The target is a HEPN domain-containing protein from Methanomicrobiales.

Target sequence: MIRRSDKEICDLLVKSRQRLSAAHLLCKEGLYEDAVNRAYYAMYLSALALLRRKGIQVKTHAGLIAAIGSAYVQTGELAPEHGRALNLAEELREEVEYTICRTISREEAASVIVKAHDFALAAEHIIAGTAH

Starting minibinder: DRERERIIDLALRALEAYSRIRVGEILGRDSSAARAELASAISELRRLRSDDPELTRKLSNPERAIAELAVIFGWVVFR

Folding the sequences together gives this model.
Amino acid sequence: MIRRSDKEICDLLVKSRQRLSAAHLLCKEGLYEDAVNRAYYAMYLSALALLRRKGIQVKTHAGLIAAIGSAYVQTGELAPEHGRALNLAEELREEVEYTICRTISREEAASVIVKAHDFALAAEHIIAGTAH
Amino acid sequence: DRERERIIDLALRALEAYSRIRVGEILGRDSSAARAELASAISELRRLRSDDPELTRKLSNPERAIAELAVIFGWVVFR
């Protein structure tokens, strides 16, 4: 029987992968802005799983990104490119929301989706390495 | 062009299939269908790029190819 905290972490990782599946479908349908949004939320959910693993709670997207930086990137547990990818995905998501003429190309959406898969895999690897 | 578009499609299909494999691993569910889809997408990528022996070799094991796919994707689409 897994512990309740391990179950919550597993649920976050599953939900993260479900967002990646949604991002794929949206990208296939040409809805690139929505695909980027889903890909970012996949990274967000994997990041929450990492922070939950260390008992860290956050209230905002900026807080989450900062906590990943301090708790995982600075410790060497997470490669810096994943922290950058998380931050850039959030910036792109916000840019799309606030800049009415900003559109996302298929290549841009696919790039974010690939980075979100890499982030999710890295998070899963870290959690599996400490889950017993 | 059409080949580049096909390669993007196949790479995203492979990654989506891999996500379903990971969900199955986490939940203890059967992932046979997802593994077949991953293998199919990787096999088609190998066939489309059969003129590149190094890429073909990197794609020989579908699940291991996922670790390379982000690099491969960047090479094919953005370089």

All structures and binding effects described here are computed predictions; none has been measured.

Is binding better after the binder changes Glu5→Ala/Leu12→Phe/Arg13→His, or not? It is predicted to be far worse. In the starting binder, Glu5 forms a salt bridge with the target's Arg106, Leu12 rests against its Ala110 and Ile113, and Arg13 grazes its His24. The new design has no reliable bound position. Losing the charge pair or crowding in an aromatic ring could be responsible, but this design cannot separate them.

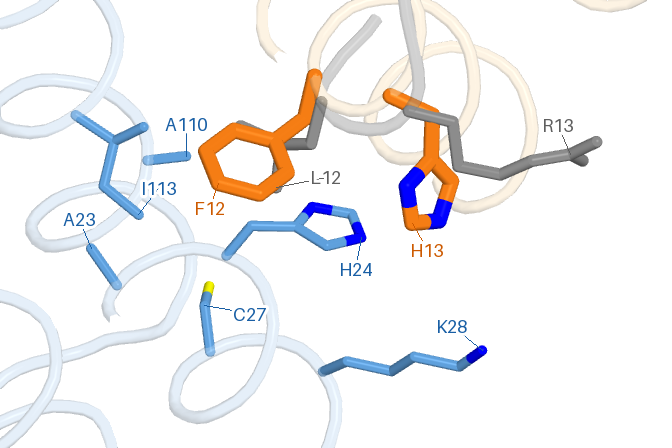
Leu12→Phe/Arg13→His overlaid on the earlier pose, with old side chains gray, new ones orange, and target residues including His24, Ala110 and Ile113 blue. Throughout, dashed lines are the polar contacts of just the one model drawn; the text goes by what most predictions agree on, which may be fewer bonds.

Is the Glu16→His design worse at binding than the current lead, still the starting binder? No, they are predicted to be comparable. Glu16, on the binder's first helix, lies against the target's Ser21 and His24 and hydrogen-bonds to the serine. Histidine keeps the packing without the bond, which suggests that the bond is dispensable. Glutamate stays.

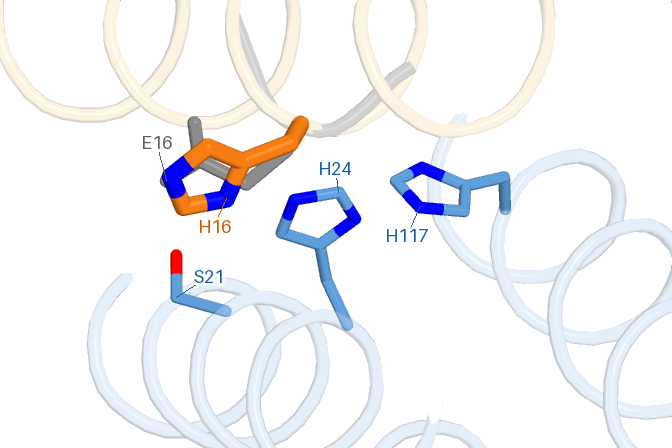
Glu16→His beside the target's Ser21, His24 and His117.

Is Leu12→Gln/Ala70→Tyr/Phe73→His an upgrade? No, it is a large predicted downgrade, with no convincing complex. The binder's Leu12 and fourth-helix Phe73 cover a nonpolar patch made of the target's Ala110, Ile113 and Val114, which more polar side chains probably suit poorly. Tyrosine also adds bulk where the binder's Ala70 only brushes the target's Val114 and Asp118.

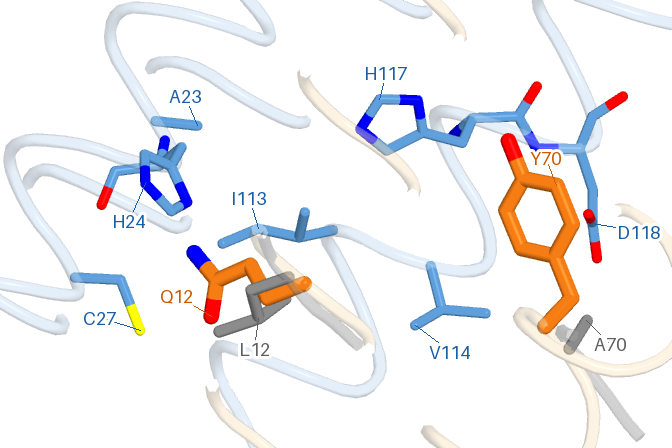
Leu12→Gln/Ala70→Tyr overlaid on the earlier pose, near the target's His24, Ile113, Val114 and Asp118.

Could Leu15→Ser weaken the interaction with the target? Yes, it is expected to weaken it greatly. Leu15 reaches from the binder's first helix to the target's Val114 and His117, and with serine the binder cannot be placed confidently. This lone change marks the position as important, probably because a small polar side chain cannot supply leucine's hydrophobic packing.

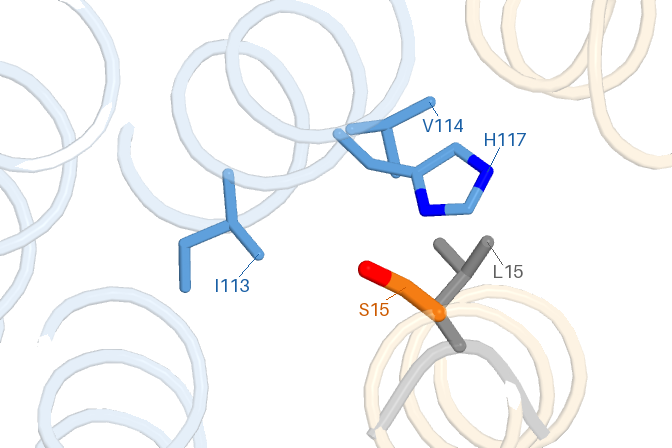
Leu15→Ser facing the target's Ile113, Val114 and His117.

Is binding better after Arg4→Leu/Ile8→Val/Leu27→Gly, or not? It is modelled as worse. All three changes thin out the contacts of the binder's first helix. Leucine loses Arg4's salt bridge to the target's Glu107, valine hardly reaches the target's Arg106 where isoleucine packed, and glycine gives up the target's Val14. A new contact between the binder's Ile26 and the target's Glu124 apparently does not compensate.

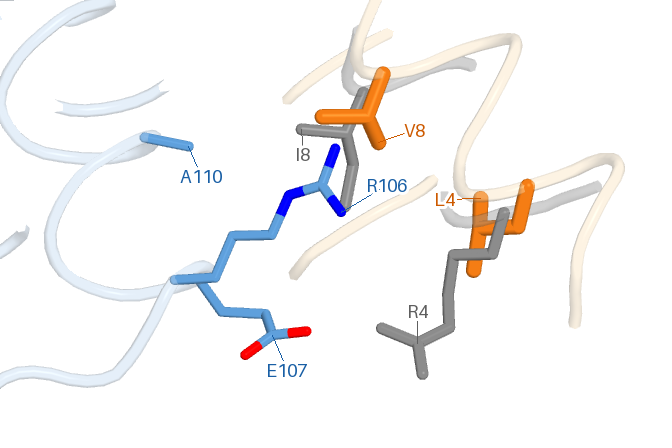
Arg4→Leu/Ile8→Val near the target's Arg106, Glu107 and Ala110.

Is the Ser19→Thr/Leu27→Tyr design worse at binding than the current lead? Yes, far worse in the prediction. The binder's Ser19 hydrogen-bonds to the target's Arg17, and its Leu27 touches the target's Val14. Both replacements are larger, so crowding is plausible, but there is no trustworthy bound structure to show it.

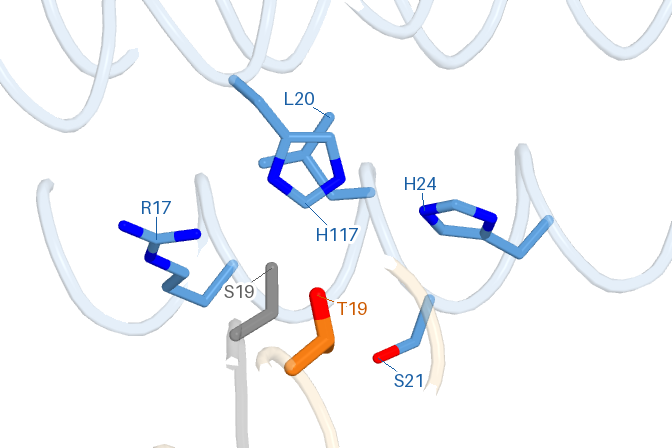
Ser19→Thr among the target's Arg17, Leu20, Ser21 and His117.

Is Leu12→Phe/Val23→Ala/Ile26→Asp an upgrade? No, it is computed to be a steep downgrade, and its placement is uncertain. Besides enlarging the binder's Leu12, it shortens a valine that leans on the target's Arg17. It also puts a charge where isoleucine meets the target's Cys10, Leu13 and Val14, nonpolar neighbors that would do little to stabilize aspartate. Any of the three could contribute.

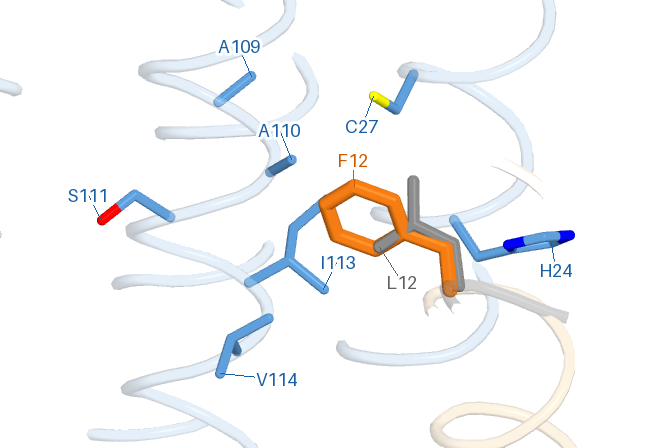
Leu12→Phe overlaid on the earlier pose, among the target's His24, Cys27, Ala110 and Ile113.

Could Ile26→Ala/Phe73→Ala weaken the interaction? Yes, predicted binding drops sharply, and no dependable complex emerges. The binder's Ile26 covers the patch around the target's Leu13, while its Phe73 covers the target's Ala110 and Val114. Alanine is nonpolar too, so size probably matters for at least one of these positions.

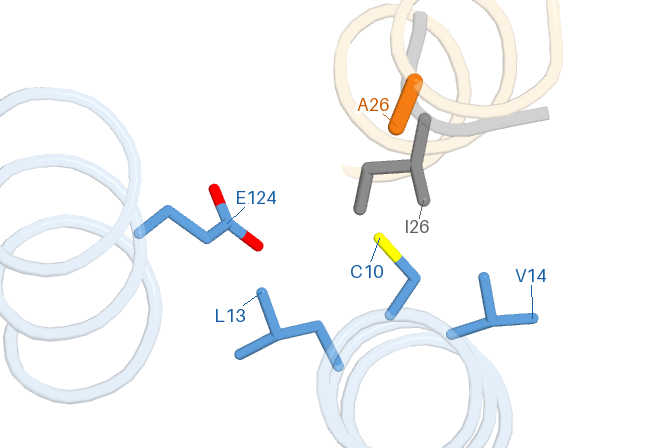
Ile26→Ala overlaid on the earlier pose, near the target's Cys10, Leu13, Val14 and Glu124.

Is binding better after Leu15→Ile/Ile66→Ala, or not? Better, yes, according to the prediction. The binder's Ile15 keeps leucine's contacts with the target's Val114 and His117 and also reaches its Ile113. On the binder's fourth helix, Ile66 has no lasting contact, whereas Ala66 makes a backbone hydrogen bond to the target's His117. The binder's Leu12 also gains the target's Cys27, though its Ile8 leaves the target's Arg106. The smaller alanine may let the helices settle closer, but neither change can be credited alone. Both carry forward in what is now the current lead.

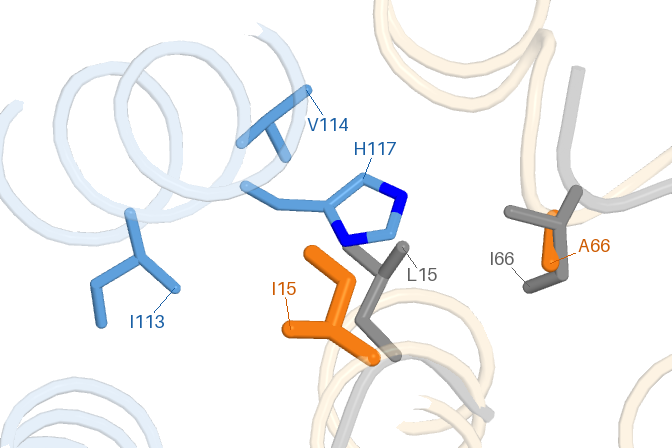
Leu15→Ile/Ile66→Ala beside the target's Ile113, Val114 and His117.

Is the Leu12→Met design worse at binding than the current lead? Yes, it is predicted to be worse. Methionine still meets the target's Ala110 and Ile113 and makes a backbone hydrogen bond to its His24, but loses leucine's contact with its Cys27. Branched leucine seems to fill this space better than a flexible, straight chain.

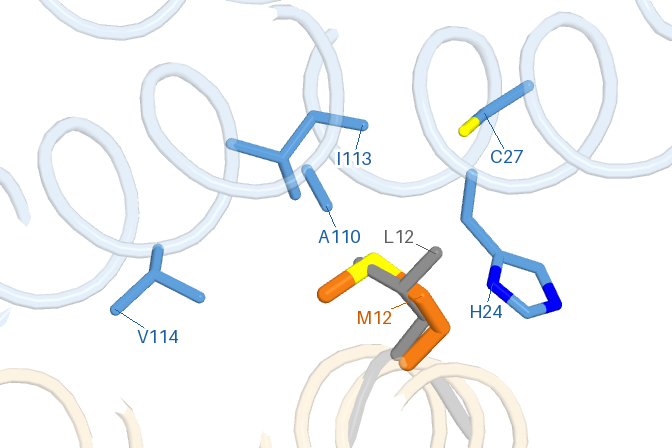
Leu12→Met among the target's His24, Cys27, Ala110 and Ile113.

Is Leu12→Phe on its own an upgrade? No, it is a severe predicted downgrade. Leucine nestles among the target's Cys27, Ala110 and Ile113, while phenylalanine leaves the binder without a credible placement. The rigid ring is probably too large, and may also have hurt the two earlier designs that carry it. Being hydrophobic is not enough here.

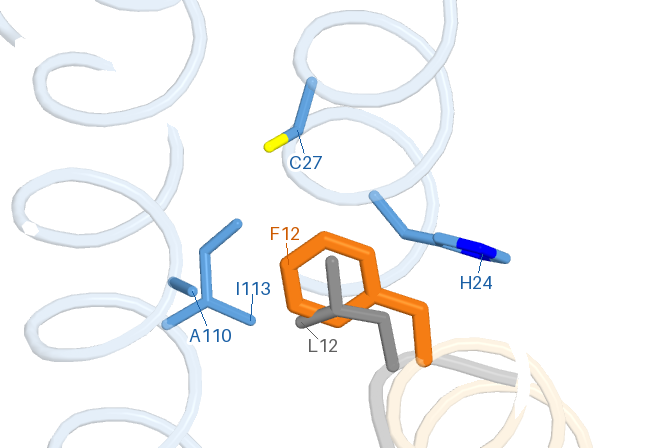
Leu12→Phe facing the target's His24, Cys27, Ala110 and Ile113.

Could Leu12→Val/Ile15→Thr/Leu27→Arg weaken the interaction? Yes, it is expected to weaken it greatly, with no well-defined complex. The binder's Leu12 and Ile15 both press on the target's Ile113 and its neighbors. Valine has less reach and threonine adds a hydroxyl, so they plausibly erode that packing. Arginine replaces a leucine touching the target's Val14, but its own effect cannot be read from this combination.

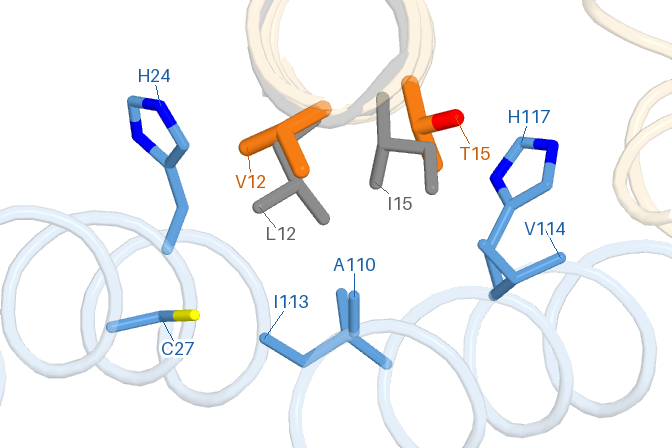
Leu12→Val/Ile15→Thr overlaid on the earlier pose, near the target's Cys27, Ile113, Val114 and His117.

Is binding better after Arg13→Glu, or not? Yes, it is predicted to be far better. Either side chain only skims the target's His24, so direct contacts do not explain the gain. The binder shifts: its Glu5 and Ile8 now pack against the target's Arg106, and Ile8 also meets the target's Glu107. Meanwhile its Ile15, Glu16 and Tyr18 lose packing with the target's Ile113, Ser21 and His117, respectively. The reversed charge may suit a region that includes the target's positive Lys28 and Arg106. This design becomes the current lead.

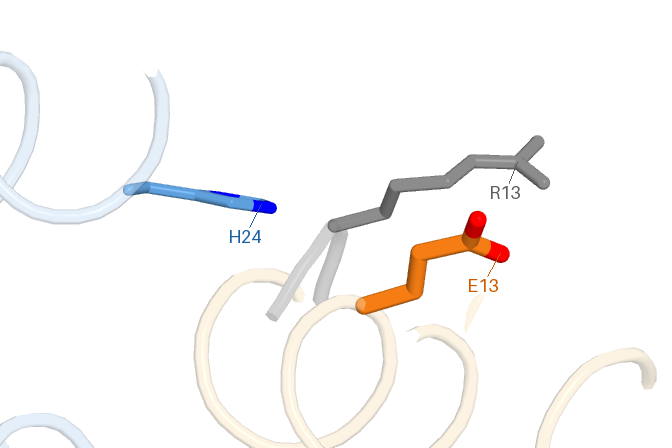
Arg13→Glu beside the target's His24.

Is the Arg47→Glu design worse at binding than the current lead? No, their predicted binding is about the same. Position 47 lies on the binder's second helix, where neither residue consistently touches the target. The benefit of the same swap at position 13 therefore seems to depend on location more than on overall charge. Arginine stays.

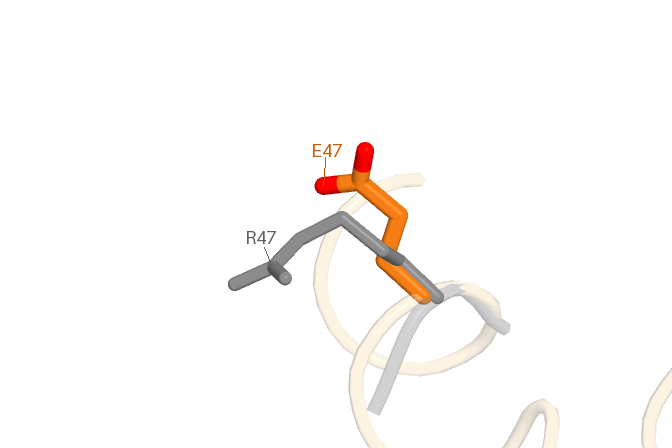
Arg47→Glu, with no target residue close enough to draw.

Is Leu69→Ile an upgrade? No, it is a predicted downgrade. Both side chains reach from the binder's fourth helix to the target's Val114, and the binder's Ala70 even gains contact with the target's Val114 and Lys115. The contacts thus leave the loss unexplained, although branching nearer the backbone might alter how the helix sits. Leucine is kept.

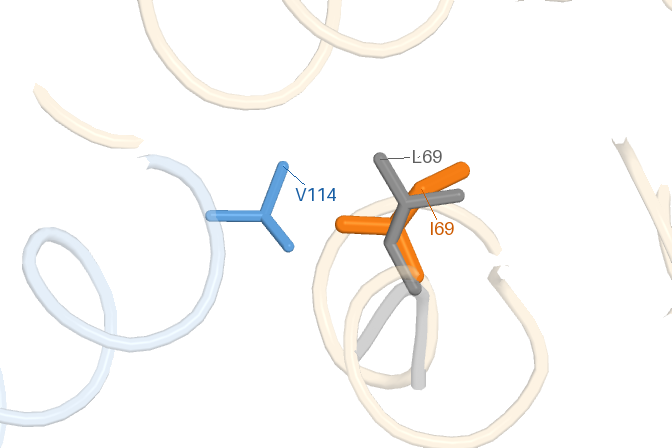
Leu69→Ile beside the target's Val114.

Could Ala11→Ser/Leu27→Arg/Thr56→Val weaken the interaction? Unlikely; it is predicted to strengthen it. In the current lead, Leu27 no longer holds any contact with the target. Arginine forms a salt bridge with the target's Glu124, despite lying near its like-charged Arg17, and the binder's Val23 gains packing against that Arg17. Binder positions 11 and 56, on the first and third helices, make no stable contact before or after. The salt bridge is a plausible cause, though it is not tested alone, and all three changes are kept.

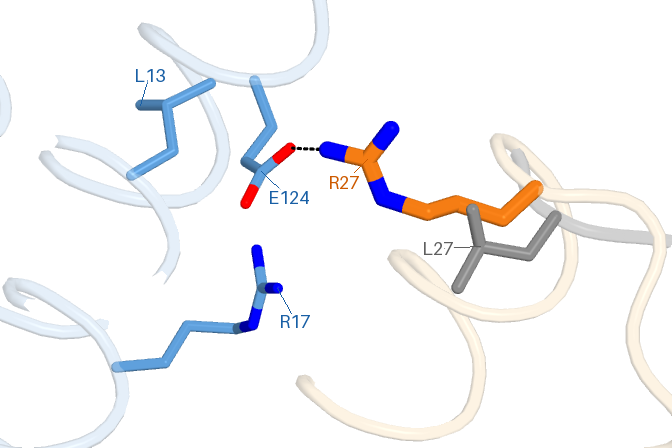
Leu27→Arg near the target's Leu13, Arg17 and Glu124.

That design is the best overall. It combines Ala11→Ser/Arg13→Glu/Leu15→Ile/Leu27→Arg/Thr56→Val/Ile66→Ala, has a confidently modelled interface, and is predicted to bind far better than the starting binder.

Final sequence: DRERERIIDLSLEAIEAYSRIRVGEIRGRDSSAARAELASAISELRRLRSDDPELVRKLSNPERAAAELAVIFGWVVFR

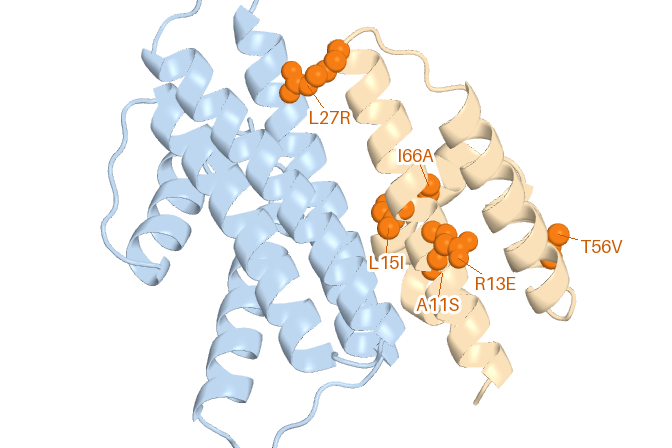
The whole final complex, with the target pale blue, the binder pale orange, and side chains that differ from the start as orange spheres.

Against this target, the predictions favor a closely fitted hydrophobic center. Binder position 12 does best with leucine against the target's Cys27, Ala110 and Ile113; methionine fares worse and phenylalanine far worse. Binder position 15 needs a branched nonpolar side chain, leucine or isoleucine, against the target's Val114 and His117. On the binder's fourth helix, leucine beats isoleucine at 69, while a large nonpolar residue at 73 and a small one at 66 are supported only by combined changes.

Around that center, the predictions favor well-placed charges: glutamate over arginine at binder position 13, acidic residues at 5 and 9 facing the target's Arg106, and probably arginine at 27 facing the target's Glu124. They argue against making the central side chains small or polar, forcing a ring into position 12, or stripping contacts from both ends of the first helix.